# Fitting a minibinder to a thioredoxin surface

How can a small helical protein cover exposed aromatic and aliphatic side chains while satisfying the charges and backbone groups beside them? That is the problem posed by this loop-rich site on a thiol-disulfide isomerase/thioredoxin.

Target sequence: MSFRRTTFAVAALLLAATACSSGQQASESRQGQTGFVSGNGRVASFPPGERTAAPDFGGTTLDGKPWKLADAAGKVVVLNVWGSWCGPCREEAPAFGEAATELGSSVQFIGLNTRDLDTAAPKRFVEVFKIPYPSVYDPQGKLLLKFRGQKISASSIPSTLVIDKDGKVASRVLGPVTKQTLLGMVKDAG

Starting binder: DDDDDDDDEDERLVKAFEKVQKELKRQGYANNPEYYRFLRRYLGDKFDPRAQLAAMLEFLRLNRR

Predicted structure:
């Protein structure tokens, strides 16, 4: 067989195109694909029959209000793990503000703020980047420990999970994410 | 097996963060823009918690009175 050939390259045809702009695999946005790297992170997507339940989590938001995942039952949830000290978190923040505004109340965005000293700096982050959704406050990373089963660890910030309407993890990104990728992850979850 | 896993190390890191964060807050750095600029510069795009603890400890060392 040959060769295997170029046909496969054809599948990558579009390679595309996009190869130079995304820098990597055209399959990054394809559903069902897992285990490849984009930048310094990995994008993983899971078909509905292969999804696992998201960890139940909750706590007190930066504004002192209670929040828990059950409050978003029936919606797609976008969880973003971030810190105001984190440069790549600042680089991706506009994408999250824009996506949350564009998708509106049909999708629940929630931050998990970690490793900040208190709430003042992360509140300024939220104001500067116009983030329109709450963040649960986790200054020592205790809540973050619940996400080790999704390969999100203290060393993988920023990270994003998209949780489907049944409370199961539909996709995950380790490292910064673009708006286009984020919108695609939400579409594939719903 | 379970006591040599990353879970035990993560718990130790959480406790270490708590202690170092408490000291930084006691010295008045919670709202100090120099601390946050230092942390971002020191870490760059690395976010390993040990690197962050090292940066926090280095900031304390450089800013001792």
């Amino acid at each position: 067989m040959s060769f295997r050939r170029t046909t496969f390259a054809v599948a990558a045809l579009l390679l595309a195109a996009t190869a130079c702009s995304s820098g990597q695999q055209a399959s990054e946005s394809r559903q069902g694909q897992t285990g490849f790297v984009s930048g310094n992170g990995r994008v993983a997507s899971f078909p509905p029959g292969e999804r696992t339940a998201a960890p139940d989590f909750g706590g007190t938001t930066l504004d002192g209000k209670p929040w828990k995942l059950a409050d978003a039952a029936g919606k797609v949830v976008v969880l973003n793990v971030w810190g105001s000290w984190c440069g790549p978190c600042r680089e991706e923040a506009p994408a999250f503000g824009e996506a949350a505004t564009e998708l509106g109340s049909s999708v629940q965005f929630i931050g998990l703020n970690t490793r900040d000293l208190d709430t003042a700096a992360p509140k300024r982050f939220v104001e500067v980047f116009k983030i329109p959704y709450p963040s649960v406050y986790d200054p020592q990373g205790k809540l973050l420990l619940k996400f080790r089963g999704q390969k999100i660890s203290a060393s993988s910030i920023p990270s994003t999970l998209v949780i489907d309407k049944d409370g199961k993890v539909a996709s995950r990104v380790l490292g910064p994410v673009t708006k286009q990728t984020l919108l695609g992850m939400v579409k594939d979850a719903g | 097996d379970d006591d040599d896993d990353d879970d035990d190390e993560d718990e130790r890191l959480v406790k270490a963060f708590e202690k170092v964060q408490k000291e930084l807050k006691r010295q008045g750095y919670a709202n100090n823009p120099e601390y946050y600029r230092f942390l971002r510069r020191y870490l760059g795009d690395k976010f390993d918690p040990r690197a962050q603890l090292a940066a926090m400890l280095e900031f304390l060392r450089l800013n001792r009175r």

Nothing here is measured experimentally: structures and binding effects are all computational predictions. Every mutant is built on, and compared with, the best binder so far, called the working design. The binder has 65 residues, so higher numbers always belong to the target.

## Q21E, A30E, Y35H and L39Q

Changing Q to E at position 21, A to E at 30, Y to H at 35 and L to Q at 39 is predicted to hurt binding badly. Originally, Q21, A30 and Y35 surround target L117, while L39 meets W85. The mutant has no reliable placement. Added polarity around these hydrophobic side chains may be responsible.

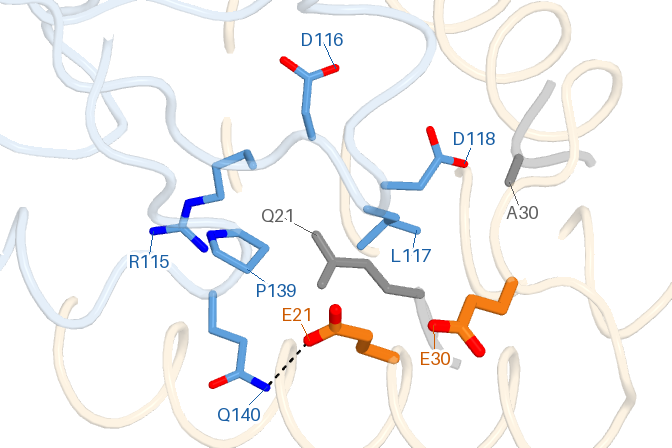
Q21E and A30E near target R115, D116, L117, D118, P139 and Q140, with old side chains gray, new ones orange and target residues blue. Dashes in these pictures mark polar contacts in a single prediction; some don't hold up in repeat predictions, and the text doesn't count them.

## A30L and L43T

Incorporating A to L at position 30 and L to T at 43 is expected to leave affinity about the same. Loop residue L30 reaches target D118 as well as L117, and T43 still touches W85. Polar contacts appear elsewhere while F47 leaves target P88, perhaps an even trade. Neither mutation is kept.

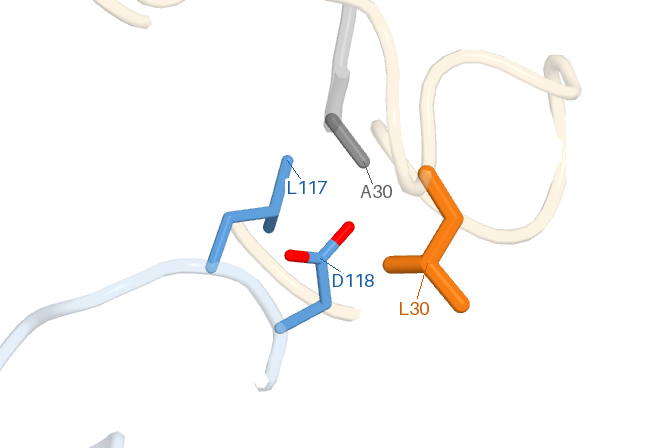
A30L beside target L117 and D118.

## F17R

For F to R at position 17, the computed result is a loss of binding relative to the working design. In helix 1, F17 lies against target R115. Arginine would put like charges together there, which may explain why no dependable pose emerges.

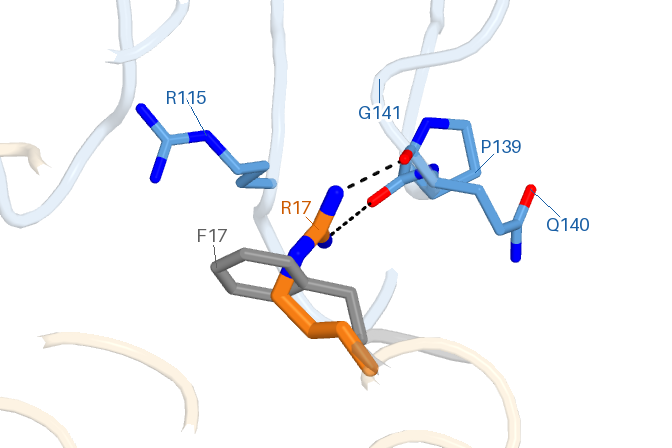
F17R with target R115, P139, Q140 and G141.

## F47M

Once F to M at position 47 is made, the binder is predicted to grip more tightly. This loop residue keeps target W85, C86 and P88, gives up I157 and gains a hydrogen bond from its backbone to R115. A flexible side chain may let the loop settle better. Elsewhere, Y36 bonds to the backbone of target L117, and D10 loses its salt bridge to R148. This becomes the working design.

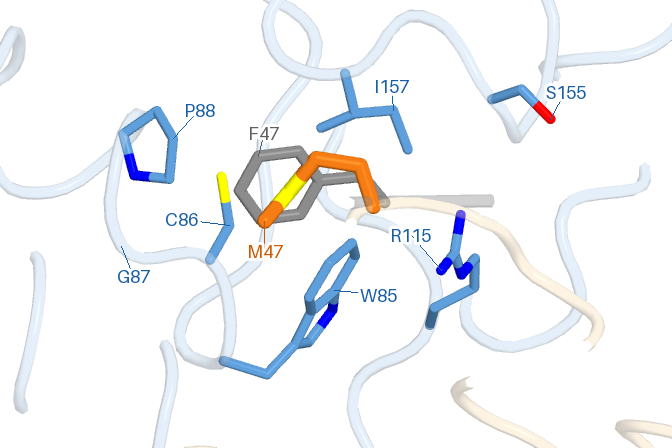
F47M among target W85, C86, P88, R115 and I157.

## L39I

The predicted binding verdict for L to I at position 39: worsened. Leucine in helix 2 rests against target W85, whereas isoleucine only grazes it, possibly because it branches closer to the backbone. Binder N31 and P49 also lose contact with A120 and R115, respectively.

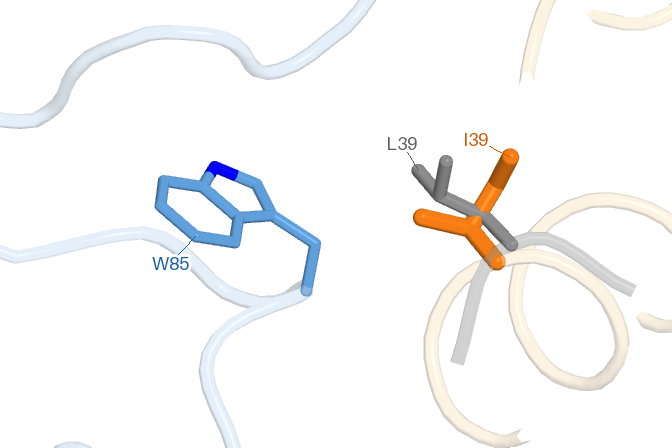
L39I beside target W85.

## V14N, E18A, Y35F and M47L

It would seem that V to N at position 14, E to A at 18, Y to F at 35 and M to L at 47 leave modelled affinity far lower. Beforehand, V14 nestles against target Q140, G141, K142 and L145. Polar asparagine may suit that spot poorly, but without a trustworthy pose the blame stays shared.

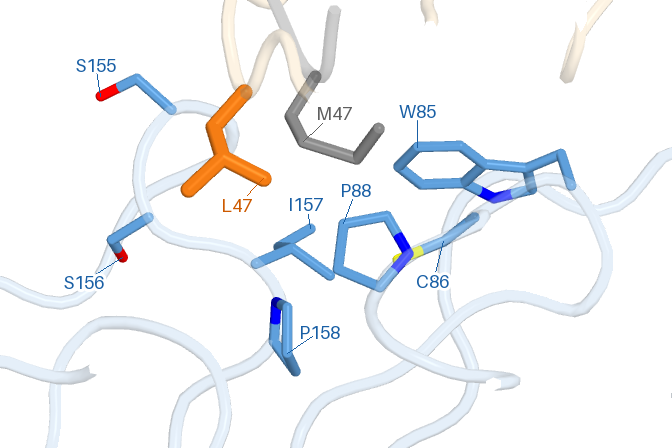
M47L near target W85, C86, P88 and I157.

## Y35F and Q52H

Changing Y to F at position 35 and Q to H at 52 helps predicted binding. F35 keeps target L117 without needing a hydroxyl. In helix 3, H52 retains glutamine's contacts with W85 and R115, including a hydrogen bond to R115, but loses the bond to its backbone. A ring may fit these flat side chains better, though the contacts do not clearly explain the gain. Both mutations carry forward.

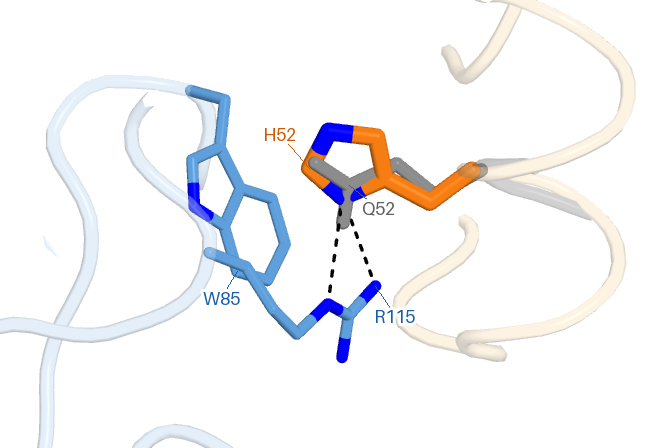
Q52H with target W85 and R115.

## D7A, V14T, N31Y and Y36L

Incorporating D to A at position 7, V to T at 14, N to Y at 31 and Y to L at 36 is expected to reduce affinity sharply. The new pose is uncertain, but alanine cannot reproduce D7's salt bridge to target R148, nor leucine Y36's hydrogen bonds to D116 and L117.

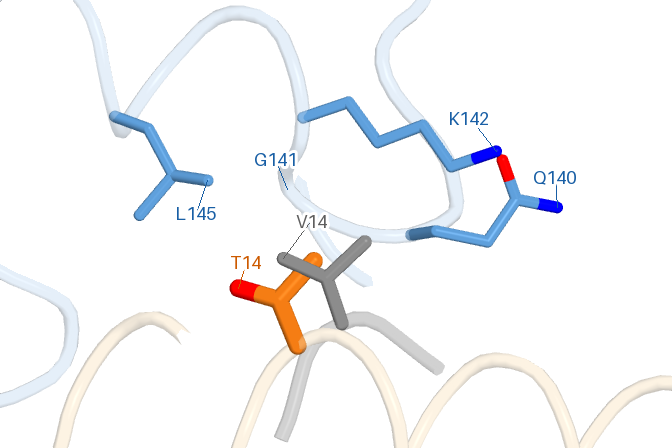
V14T against target Q140, G141, K142 and L145.

## E18Q, Q21F, A30F and N31L

With E to Q at position 18, Q to F at 21, A to F at 30 and N to L at 31, the result is a large loss in computed binding. Q18 lacks the salt bridge to target K142. F21 spreads across R115, D116, L117 and P139 but forfeits hydrogen bonds to P139 and Q140. Broader contact apparently fails to replace polar pairing.

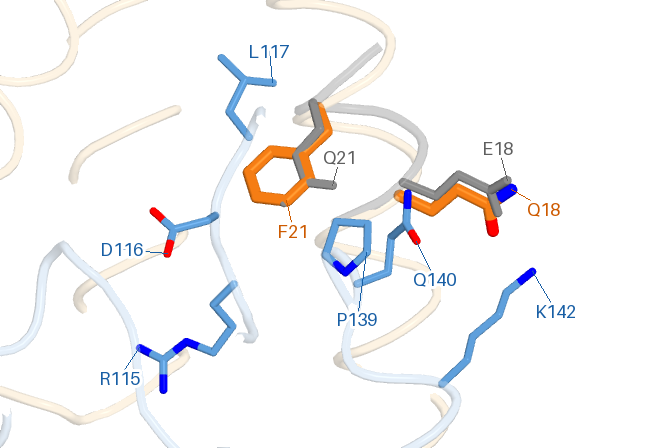
Q21F and E18Q near target R115, L117, P139, Q140 and K142.

## E18A, Q21D, R40H and H52E

After E to A at position 18, Q to D at 21, R to H at 40 and H to E at 52, the binder is predicted to hold far more loosely. No convincing complex forms in the model. Any relief of repulsion between R40 and target R90 may be outweighed by disrupted pairing with K142, Q140 and R115.

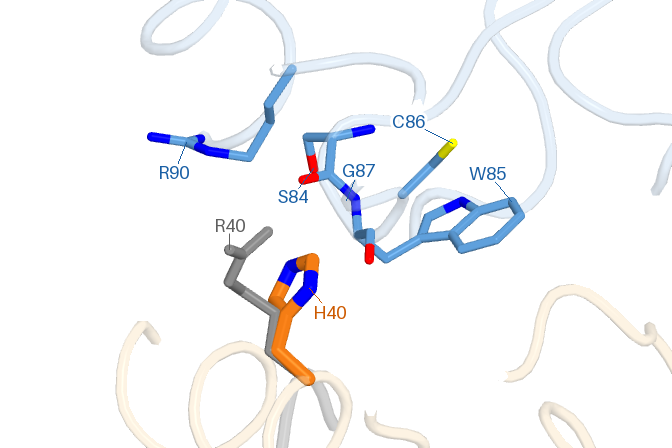
R40H, overlaid on the earlier pose, near target W85 and R90.

## D7N, E18V, L39F and P49V

The computed binding verdict for D to N at position 7, E to V at 18, L to F at 39 and P to V at 49: much worsened. The acidic partners of target R148 and K142 disappear, and side chains meeting W85 and A154 change shape. The mutant cannot be placed reliably, leaving the cause open.

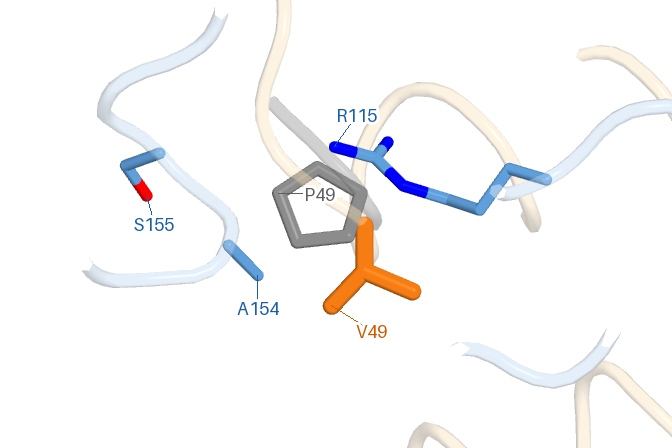
P49V beside target R115, A154 and S155.

## E18D, K25R, D48E and P49R

Together, E to D at position 18, K to R at 25, D to E at 48 and P to R at 49 seem to lower predicted affinity. The shorter D18 bonds to target Q140 but loses K142, while R25 preserves lysine's contacts. E48 meets S155 as R49 leaves it, and R49's charge beside target R115 may be costly.

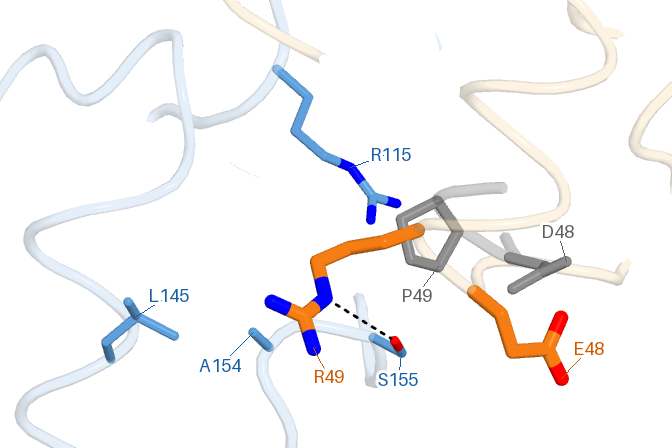
P49R and D48E with target R115, L145, A154 and S155.

## L13N and H52Q

Changing L to N at position 13 and H to Q at 52 greatly hurts modelled binding. Q52 regains its bond to the backbone of target R115, but V14 loses G141 and N31 loses its bond to D118. Position 13 makes no lasting target contact either way, so asparagine might act by destabilizing helix 1.

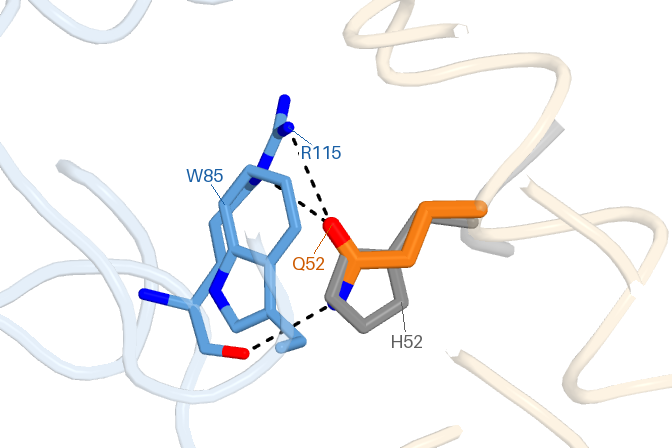
H52Q beside target W85 and R115.

## N31D and H52D

Incorporating N to D at position 31 and H to D at 52 is predicted to cut affinity steeply. No credible pose remains. N31's backbone normally bonds to target D118, which aspartate could repel, while D52 lacks the ring that lies against W85 and R115.

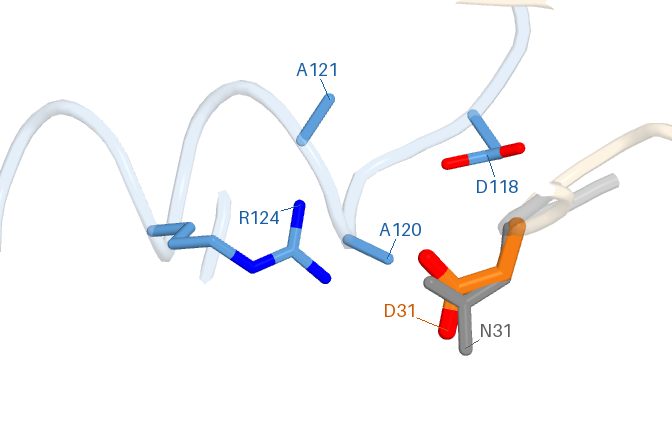
N31D, overlaid on the earlier pose, near target D118, A120, A121 and R124.

## Q21F, Y36M, L39M and H52L

For Q to F at position 21, Y to M at 36, L to M at 39 and H to L at 52, computed binding falls far below the working design's. Positions 21, 36 and 52 all surrender their hydrogen bonds to the target, and M39 drifts off W85. Hydrophobic coverage alone appears insufficient.

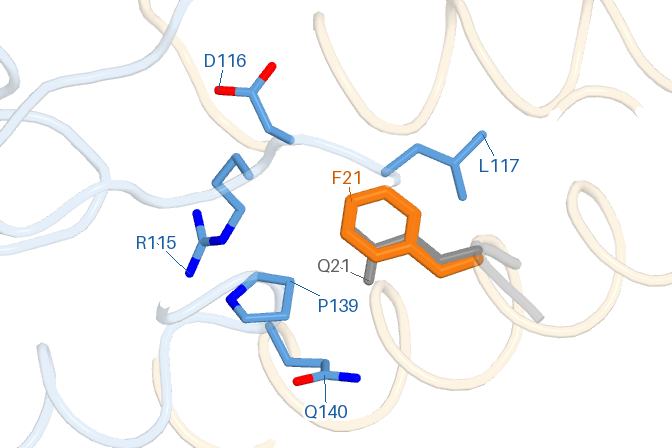
Q21F among target R115, D116, L117, P139 and Q140.

## V14L

Once V to L at position 14 is made, the expected grip is far looser. Valine fits against target Q140, G141, K142 and L145, but leucine keeps only L145. E18's salt bridge to K142 and N31's contacts also vanish, suggesting that the extra bulk shifts the binder.

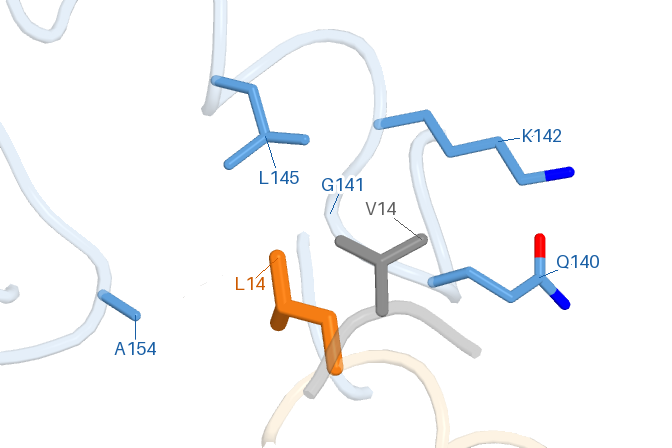
V14L with target Q140, G141, K142, L145 and A154.

## E18G, A30Q, L39I and R40K

The predicted binding verdict for E to G at position 18, A to Q at 30, L to I at 39 and R to K at 40: improved. Q30 now rests against target D118, Y36 trades its bond to L117 for one to D118, and Q21 leans on P139 while losing its bond to Q140.

Meanwhile, G18 loses the K142 salt bridge, I39 only brushes W85, and K40 remains near the like-charged R90. Better engagement of D118 may outweigh these drawbacks, although no mutation can be credited individually. All four carry forward, including the isoleucine that fares worse alone.

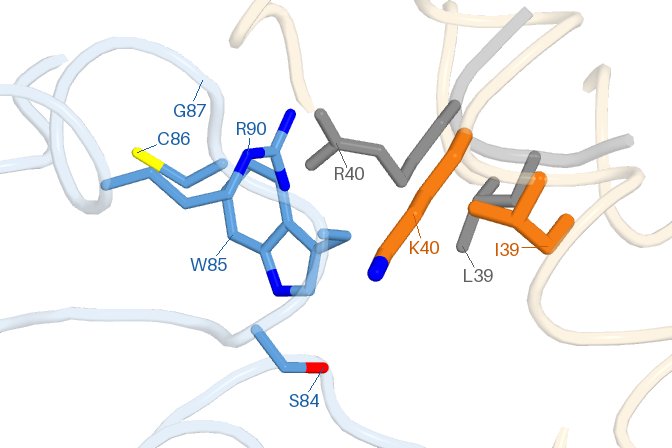
R40K and L39I near target S84, W85, C86, G87 and R90.

## M47Y

It would seem that M to Y at position 47 leaves computed affinity lower. Tyrosine keeps target W85 and reaches S155 and I157, but loses P88 and the backbone hydrogen bond to R115. Phenylalanine also lacks that bond, so aromatic bulk may hold this loop less favorably.

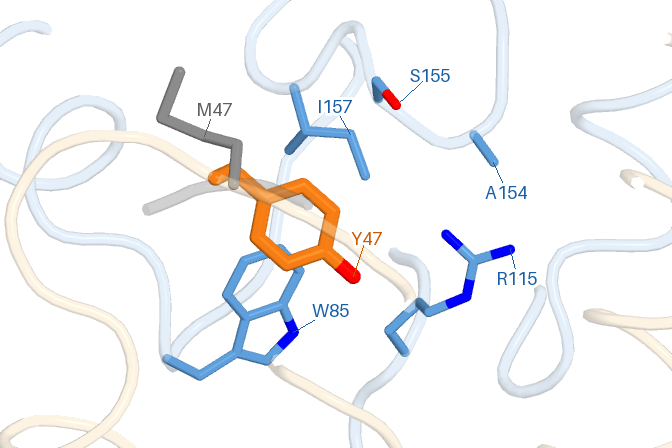
M47Y near target W85, R115, S155 and I157, with the old binder overlaid on the new pose.

## The final design

The overall best combines E18G, A30Q, Y35F, L39I, R40K, F47M and Q52H. It is predicted to bind far better than the start, with a confidently modelled interface.

Final sequence: DDDDDDDDEDERLVKAFGKVQKELKRQGYQNNPEFYRFIKRYLGDKMDPRAHLAAMLEFLRLNRR

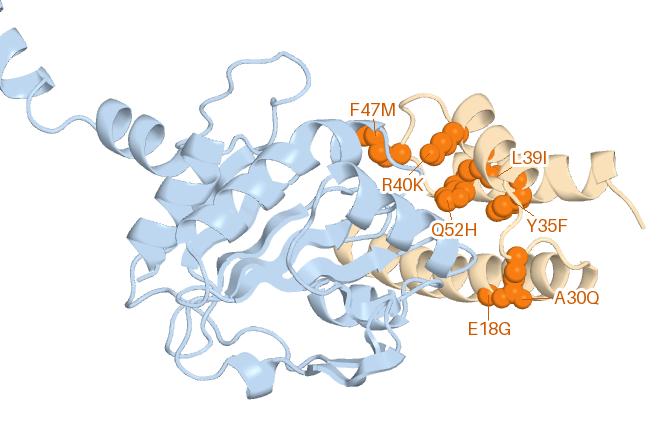
The final complex, with the target pale blue, the binder pale orange and side chains changed from the start as orange spheres.

## What this target wants

The predictions favor close fit combined with hydrogen bonding. Around target W85 and R115, that means aromatic F17, flexible M47 and H52, whose benefit is seen only alongside F35. Against the target's Q140 to L145 stretch, compact V14 is preferred.

Evidence from combined mutations also supports hydrogen-bonding Q21 near target P139, N31 and Y36 near D118, and acidic D7 facing R148. Binder L24 and F35 give L117 nonpolar cover, while E18's salt bridge appears dispensable.

The predictions discourage leucine at 14, arginine at 17 and aromatic rings at 47. More tentatively, they argue against acids at 21, 31 and 52, and against exchanging the hydrogen bonds at 21, 36 and 52 for purely hydrophobic contact.